Biochemist: The target is a GntR family transcriptional regulator from Pseudomonadota, possibly just one domain of it: MFDIQPSSPTPIYRQVIDQVRRLVAGGQLRACDELPSVRSVAERHAINPMTVSKAYSLLEAEGLLTRRRGVGMAVAEGARPAHPPSDRLALLQPALDAAAQQAAQLGLPRETVLQAFDTALRALLTDPKSTP

The starting antibody Fv, with each chain numbered sequentially, is: VH: QVQLTESGPGLVAPSQSLSITCTVSGFSLTDLNVHWVRQPPGKGLEWLVVILTDGSAYYNSALKSRLSISKDNSKSQVFLKMNSLQTDDTAMYYCARLTRGAYWGQGTTLTVSS VL: DIELTQSPATLSVTPGDSVSLSCRASQSISDALHWYQQKSHESPRLLIKYASELESGIPSRFSGSGSGTDFTLSINSVETEDFGMYFCQQFYELPFTFGGGTKLEIK

Predicted complex (target, then binder):
Amino acid sequence: MFDIQPSSPTPIYRQVIDQVRRLVAGGQLRACDELPSVRSVAERHAINPMTVSKAYSLLEAEGLLTRRRGVGMAVAEGARPAHPPSDRLALLQPALDAAAQQAAQLGLPRETVLQAFDTALRALLTDPKSTP
Amino acid sequence: QVQLTESGPGLVAPSQSLSITCTVSGFSLTDLNVHWVRQPPGKGLEWLVVILTDGSAYYNSALKSRLSISKDNSKSQVFLKMNSLQTDDTAMYYCARLTRGAYWGQGTTLTVSS
Amino acid sequence: DIELTQSPATLSVTPGDSVSLSCRASQSISDALHWYQQKSHESPRLLIKYASELESGIPSRFSGSGSGTDFTLSINSVETEDFGMYFCQQFYELPFTFGGGTKLEIK
Repeated sequence: MFDIQPSSPTPIYRQVIDQVRRLVAGGQLRACDELPSVRSVAERHAINPMTVSKAYSLLEAEGLLTRRRGVGMAVAEGARPAHPPSDRLALLQPALDAAAQQAAQLGLPRETVLQAFDTALRALLTDPKSTP
Repeated sequence: QVQLTESGPGLVAPSQSLSITCTVSGFSLTDLNVHWVRQPPGKGLEWLVVILTDGSAYYNSALKSRLSISKDNSKSQVFLKMNSLQTDDTAMYYCARLTRGAYWGQGTTLTVSS
Repeated sequence: DIELTQSPATLSVTPGDSVSLSCRASQSISDALHWYQQKSHESPRLLIKYASELESGIPSRFSGSGSGTDFTLSINSVETEDFGMYFCQQFYELPFTFGGGTKLEIK
């Protein structure tokens, strides 16, 4: 579920928070869906369980997650996907702006940058029209 | 059916401490978080602190050194304390639920004056 | 911290007018925004939750729209009981923050 980068300047707990928010905004985590346990995430990614616990607690405080008896953490009942798609794009926009600035500083041709990004997307995304 | 009710001292001298209690009904403190918010007379709302279902807390960074929060789940009570009161701490103090719907107490007035 | 900017600061209208109040967030907050009415010496009253959901017991002349960074509270045919302060509040991330408010007053 999570892609954790320990070498990133972004603290690990923030990485978890941001990924949960994106998954909910995109509809991949829906209201009442269960999150993996703190222990499971910590073991899988070889990270301190207190870091995962902090991320989940902040998401609970903000109302995106709720604790459920016998289950652990789940997406809150009032959570919804962000709509329209432009609202989901707003969550991506800071990363796009940063990449564009770096590409300009590197002097990369526009078509080179677009092709590189398209390649990265194909590795991660499924085109709805290409599904079986 | 969700209710929050604040109770506090009303008038306090400068340099002393505030202690106010929020009593809740219609929900359990093990299910929902409780926030404190204040409003100086004629001014806007300022968020102070949240206490989570597990008892951990997150504070407004500007006030963190003077605030503490705790709760008693079995009594359905949340306790806010603020030390070193000054006249500009004069405000209406509210306990509230602020997410997935919102419920506010009636508030309790704190006046900090000699 | 996420800053909420409300405009206008004051809106003077005659009962029966229709009005729109603006709240702008300094970053995307999705639909994690509440609208409140506050009358003198009262606690805030929830009008709209999740930017667009009318709270139970609130008159249908109130409506909310927007998501991301730009949000609008609309009042169709203002009534005399509607005069007072209106605040937006974000609950996207801590610390939760409030707009500075719009005062709706009689012309």

Structural biologist: All structures and outcomes here are computed predictions, with nothing measured in a lab.

Biochemist: What happens with light-chain D31→L and F96→Y?

Structural biologist: D31 grazes target R80, and F96 rests against target E62. Predicted binding is much weaker, with no reliable placement of the antibody. Losing an acid near arginine or crowding E62 with a hydroxyl could be responsible.

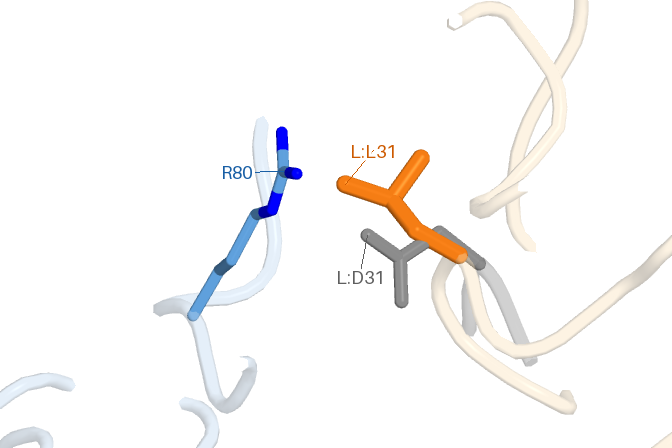
Light-chain D31→L near target R80, with the old side chain gray, the new one orange and target residues blue. The close-ups each come from a single predicted structure, whose polar contacts are dashed; the discussion ignores those that don't recur across predictions.

Biochemist: And heavy-chain L52→R with light-chain Y50→F?

Structural biologist: L52 lies against target S57 and A61, while Y50 brushes target G78 and R80. The pair is predicted to be severely damaging, leaving the arrangement uncertain. Arginine may be too long and charged for that helix surface, though the missing tyrosine hydroxyl could also matter.

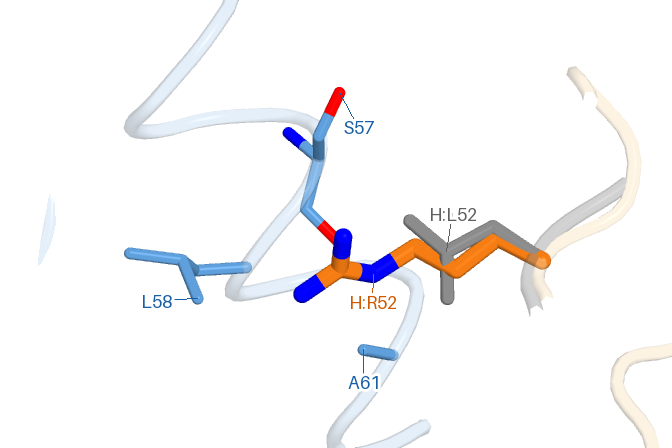
Heavy-chain L52→R with target S57, L58 and A61.

Biochemist: What about heavy-chain N33→T and D54→N?

Structural biologist: N33 hydrogen-bonds to the backbone of target E60, and D54 has no consistent partner. The modelled interaction gets stronger, so this becomes the parent. T33 packs against E60, and N54 against target R67. Heavy-chain D31 gains a backbone hydrogen bond to target T66, and heavy-chain H35 packs and hydrogen-bonds at target A61. Compact threonine may let the loops settle closer, but neither edit is isolated.

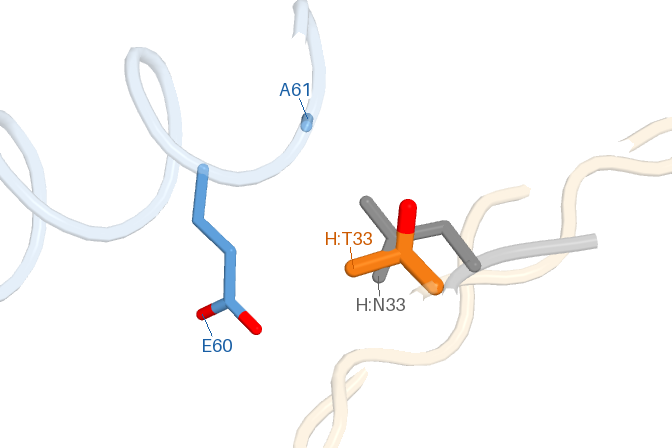
Heavy-chain N33→T with target E60 and A61.

Biochemist: How does that parent take heavy-chain Y58→G and light-chain L94→D?

Structural biologist: Y58 leans on target S57, and L94 on target L58. Computed binding goes down, and the parent stays. The antibody sits differently, with G58 making no lasting contact and D94 hydrogen-bonding to target S86. Removing both greasy side chains probably loosens the hold on the helix.

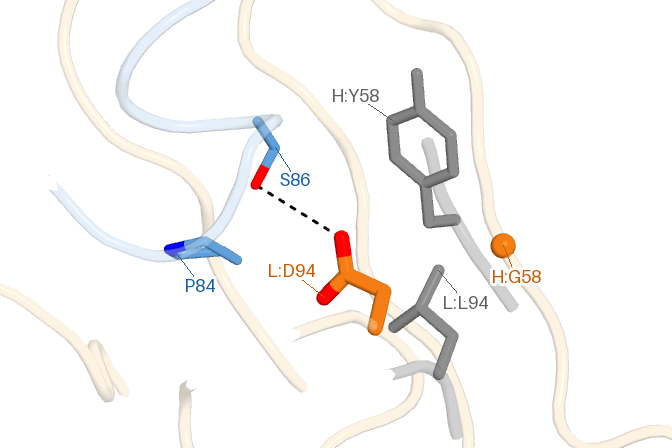
Light-chain L94→D and heavy-chain Y58→G, with target P84 and S86.

Biochemist: Next come light-chain S28→N, Y92→K and E93→Y.

Structural biologist: S28 has no regular contact. Y92 packs against target R14 and hydrogen-bonds to it through the backbone, while E93 forms a salt bridge with it. These edits are predicted to destabilize the complex greatly, and no dependable structure emerges. Removing an acid and adding lysine beside arginine plausibly turns attraction into repulsion.

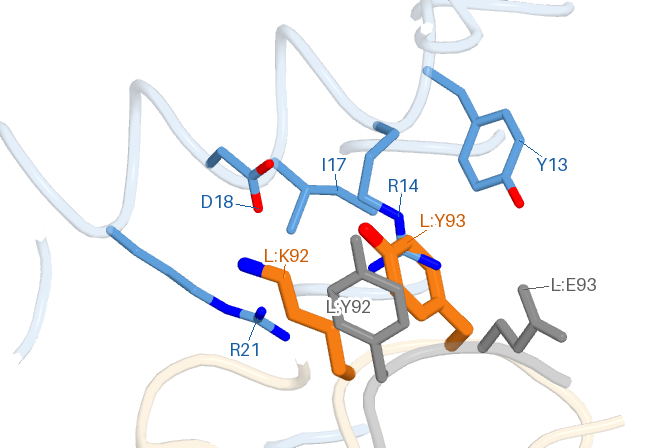
Light-chain Y92→K and E93→Y with target Y13, R14, I17, D18 and R21.

Biochemist: What of heavy-chain D31→Q and Y58→Q, plus light-chain Y92→E?

Structural biologist: D31 has its backbone bond to target T66, Y58 touches target S57, and Y92 meets target R14. The modelled interaction gets far weaker, and the new contacts cannot be trusted. Glutamate should suit arginine's charge, so the loss of both aromatic rings may be the larger problem.

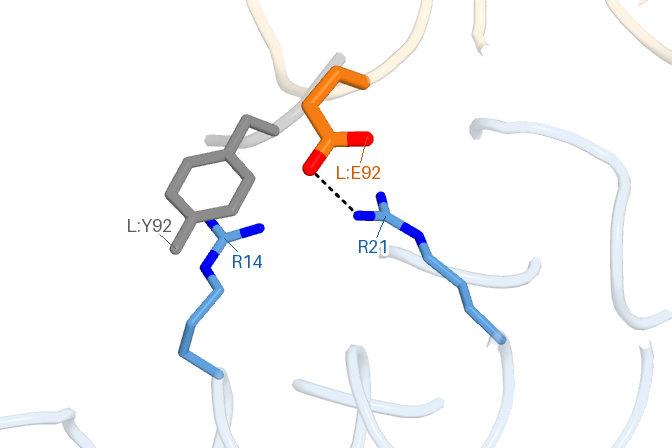
Light-chain Y92→E with target R14 and R21.

Biochemist: How do heavy-chain L52→K and T53→N fare?

Structural biologist: L52 covers target S57, E60 and A61. T53 hydrogen-bonds to E60 through backbone and side chain, and also to target R67. Computed binding goes down sharply, with no settled arrangement. Both replacements reach farther, which may disrupt a closely fitted loop.

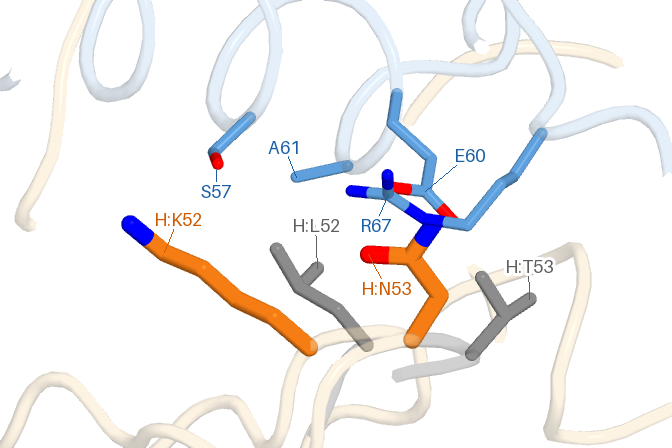
Heavy-chain L52→K and T53→N with target S57, E60, A61 and R67.

Biochemist: And heavy-chain T53→P with Y58→T?

Structural biologist: T53 bonds to target E60 and R67, and Y58 sits on target S57. Predicted binding is far weaker, and the antibody's position is unclear. Proline has neither a hydroxyl nor a backbone NH to offer E60, and threonine probably cannot replace the ring's surface.

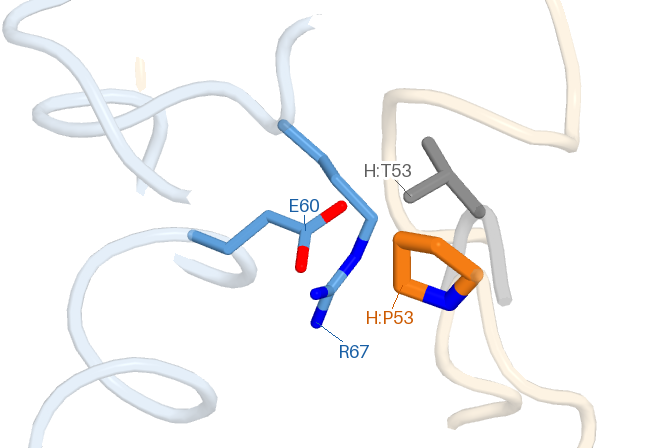
Heavy-chain T53→P with target E60 and R67.

Biochemist: What do heavy-chain T53→K and N54→S do?

Structural biologist: T53 has those same hydrogen bonds, and N54 lies against target R67. The combination is predicted to be highly damaging and yields no credible complex. Lysine could pair with E60 in principle, but its length and the nearby positive R67 may prevent that.

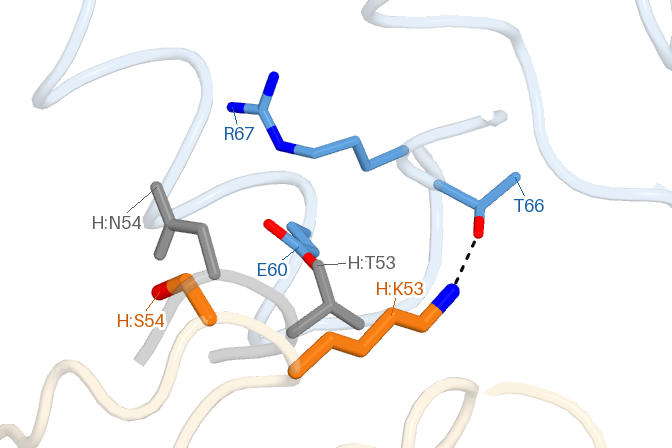
Heavy-chain T53→K and N54→S with target E60, T66 and R67.

Biochemist: Now heavy-chain T33→I and T53→I, with light-chain Y50→R?

Structural biologist: T33 packs against target E60, T53 bonds to E60 and R67, and Y50 hydrogen-bonds to target E62 while lying against R80. The modelled interaction gets weaker, so the parent is kept. The antibody shifts: I33 touches E60 and A61, but I53 only skims E60, and heavy-chain D31 and H35 lose their contacts. R50 bonds to the backbone of target G78 yet sits near the like-charged R80. Lost hydrogen bonds and repulsion probably outweigh the gains, which include light-chain Y92 and E93 reaching target R21.

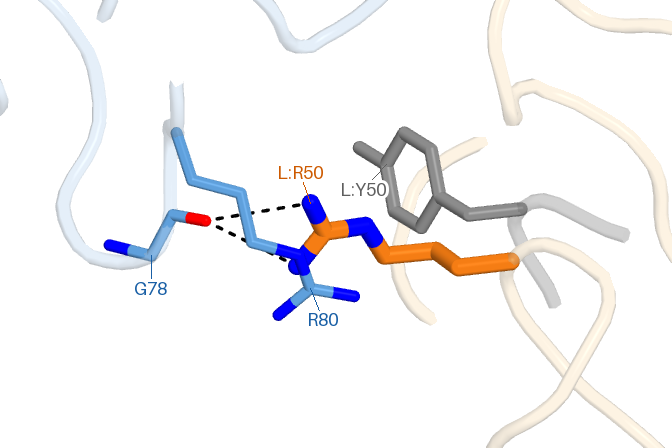
Light-chain Y50→R with target G78 and R80.

Biochemist: What follows from heavy-chain L52→S and Y58→R, plus light-chain L94→M?

Structural biologist: L52 contacts target S57, E60 and A61, Y58 contacts S57, and L94 contacts target L58. Computed binding goes down steeply, without a convincing placement. All these edits face one helix, where less nonpolar surface and an added charge may spoil the fit.

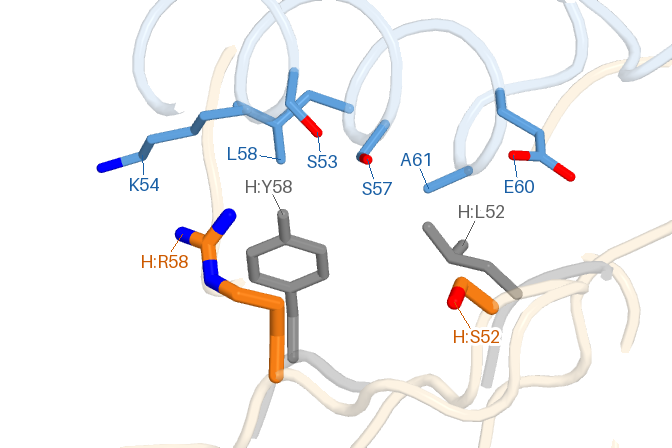
Heavy-chain Y58→R and L52→S with target S53, K54, S57, L58, E60 and A61.

Biochemist: And heavy-chain T53→S, N54→D and Y58→F?

Structural biologist: T53 bonds to target E60 and R67, N54 packs against R67, and Y58 against target S57. This step is predicted to be advantageous and supplies the new parent. S53 keeps the bonds to E60, the restored D54 forms a salt bridge with R67, and F58 covers target L58 as well as S57. Light-chain F96 gains contact with target A61, although heavy-chain D31 loses its bond and H35 its packing. Keeping the hydroxyl and ring while adding a complementary charge probably helps, but credit cannot be divided.

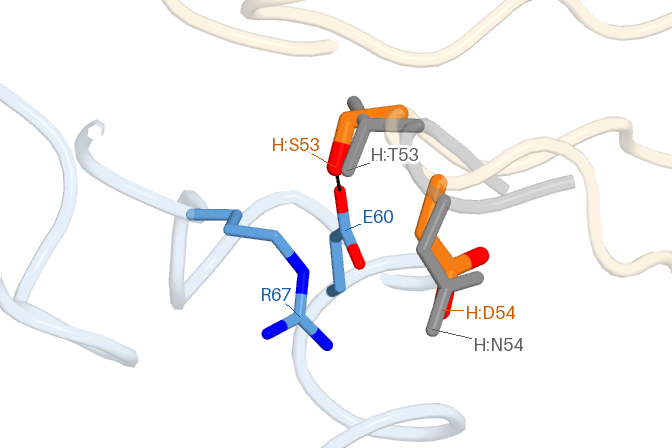
Heavy-chain T53→S and N54→D with target E60 and R67.

Biochemist: What about light-chain S30→L alone?

Structural biologist: S30 only just reaches target L91. The edit is predicted to stabilize the complex and is carried forward. L30 nestles against target H83, D87 and L91, probably covering surface that serine leaves open. The antibody shifts too: heavy-chain T99 meets target E62, and heavy-chain R100 trades its salt bridge with target E77 for a bond to that residue's backbone and packing against A76. Heavy-chain H35 loses its bond to target A61.

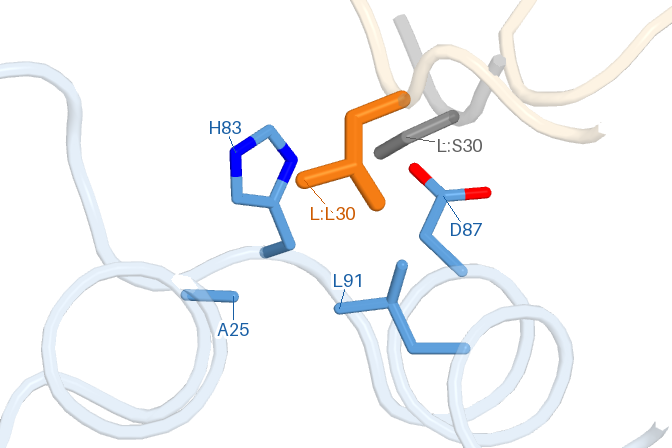
Light-chain S30→L with target A25, H83, D87 and L91.

Biochemist: And heavy-chain L52→T?

Structural biologist: L52 now rests on target S57 and A61. The edit is predicted to be tolerated, with little change, so the parent keeps leucine. T52 touches only A61, which heavy-chain V50 also reaches, while light-chain L94 leaves A61 and makes a backbone bond to target E62. Neighbours seem to compensate for the smaller side chain.

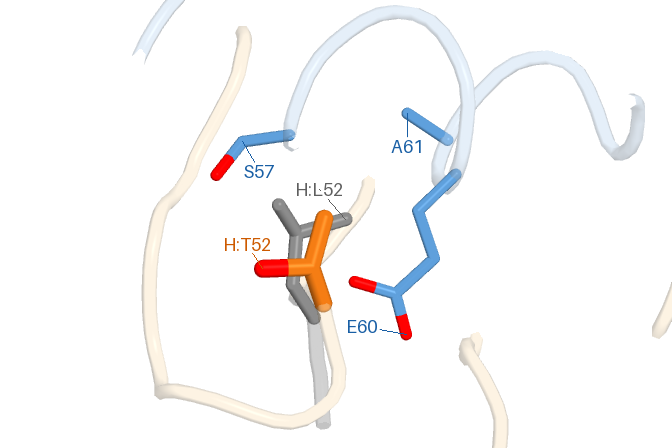
Heavy-chain L52→T with target S57, E60 and A61.

Biochemist: How about light-chain L30→S, F91→R and Y92→S?

Structural biologist: L30 packs against target H83, D87 and L91, and F91 grazes target E62. Y92 now lies against target R21, with a backbone bond to it. Predicted binding is weaker. In a shifted complex, S30 hardly reaches L91, R91 packs against E62 and bonds to its backbone, and the S92 backbone bonds to target R14. Heavy-chain T99 and R100 lose their recent gains, while heavy-chain L32, H35 and F58 add contacts. Undoing the helpful leucine probably contributes, as may losing the rings.

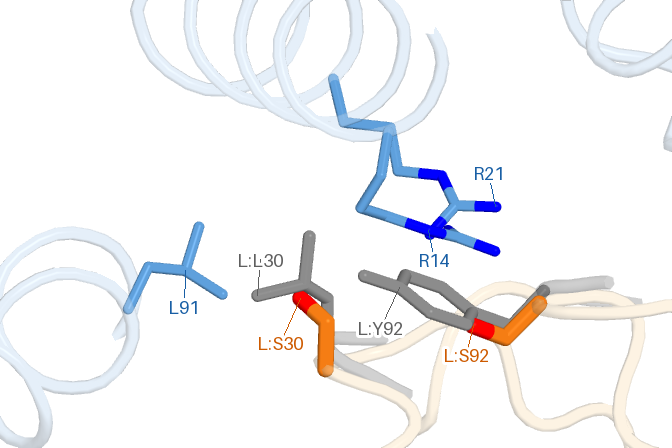
Light-chain Y92→S and L30→S with target R14, R21 and L91.

Biochemist: Which design comes out best overall?

Structural biologist: The one carrying heavy-chain N33→T, T53→S and Y58→F, with light-chain S30→L. Its interface is confidently modelled, and predicted binding is far stronger than at the start: VH: QVQLTESGPGLVAPSQSLSITCTVSGFSLTDLTVHWVRQPPGKGLEWLVVILSDGSAFYNSALKSRLSISKDNSKSQVFLKMNSLQTDDTAMYYCARLTRGAYWGQGTTLTVSS VL: DIELTQSPATLSVTPGDSVSLSCRASQSILDALHWYQQKSHESPRLLIKYASELESGIPSRFSGSGSGTDFTLSINSVETEDFGMYFCQQFYELPFTFGGGTKLEIK

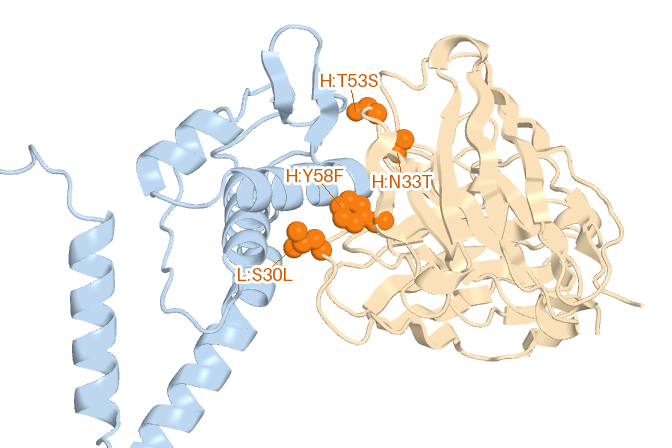
The final complex, with the target pale blue, the binder pale orange and side chains that differ from the start as orange spheres.

Biochemist: So what does this target want from a binder?

Structural biologist: The predictions favor close packing along the target helix from S57 to E62. That means compact heavy-chain T33, leucine or threonine at heavy-chain 52, an aromatic ring at heavy-chain 58, and nonpolar light-chain L94 and F96. Heavy-chain 53 seems to need a small hydroxyl side chain for target E60, while heavy-chain T99 and R100 contact target E62, G63, A76 and E77. Leucine at light-chain 30, against target H83, D87 and L91, is the only gain shown by a single edit.

The target's arginines meet acids and rings. Heavy-chain D54 pairs with R67, although asparagine also serves there. Light-chain D31, E53 and Y50 surround R80, light-chain E93 pairs with R14 and R21, and light-chain Y92 lies against R21.

The predictions argue against long, positive side chains at heavy-chain 52, 53 and 58 or light-chain 50 and 92, against proline at heavy-chain 53, and against removing the rings at heavy-chain 58 and light-chain 92. Those warnings all come from combined edits, so each remains an inference.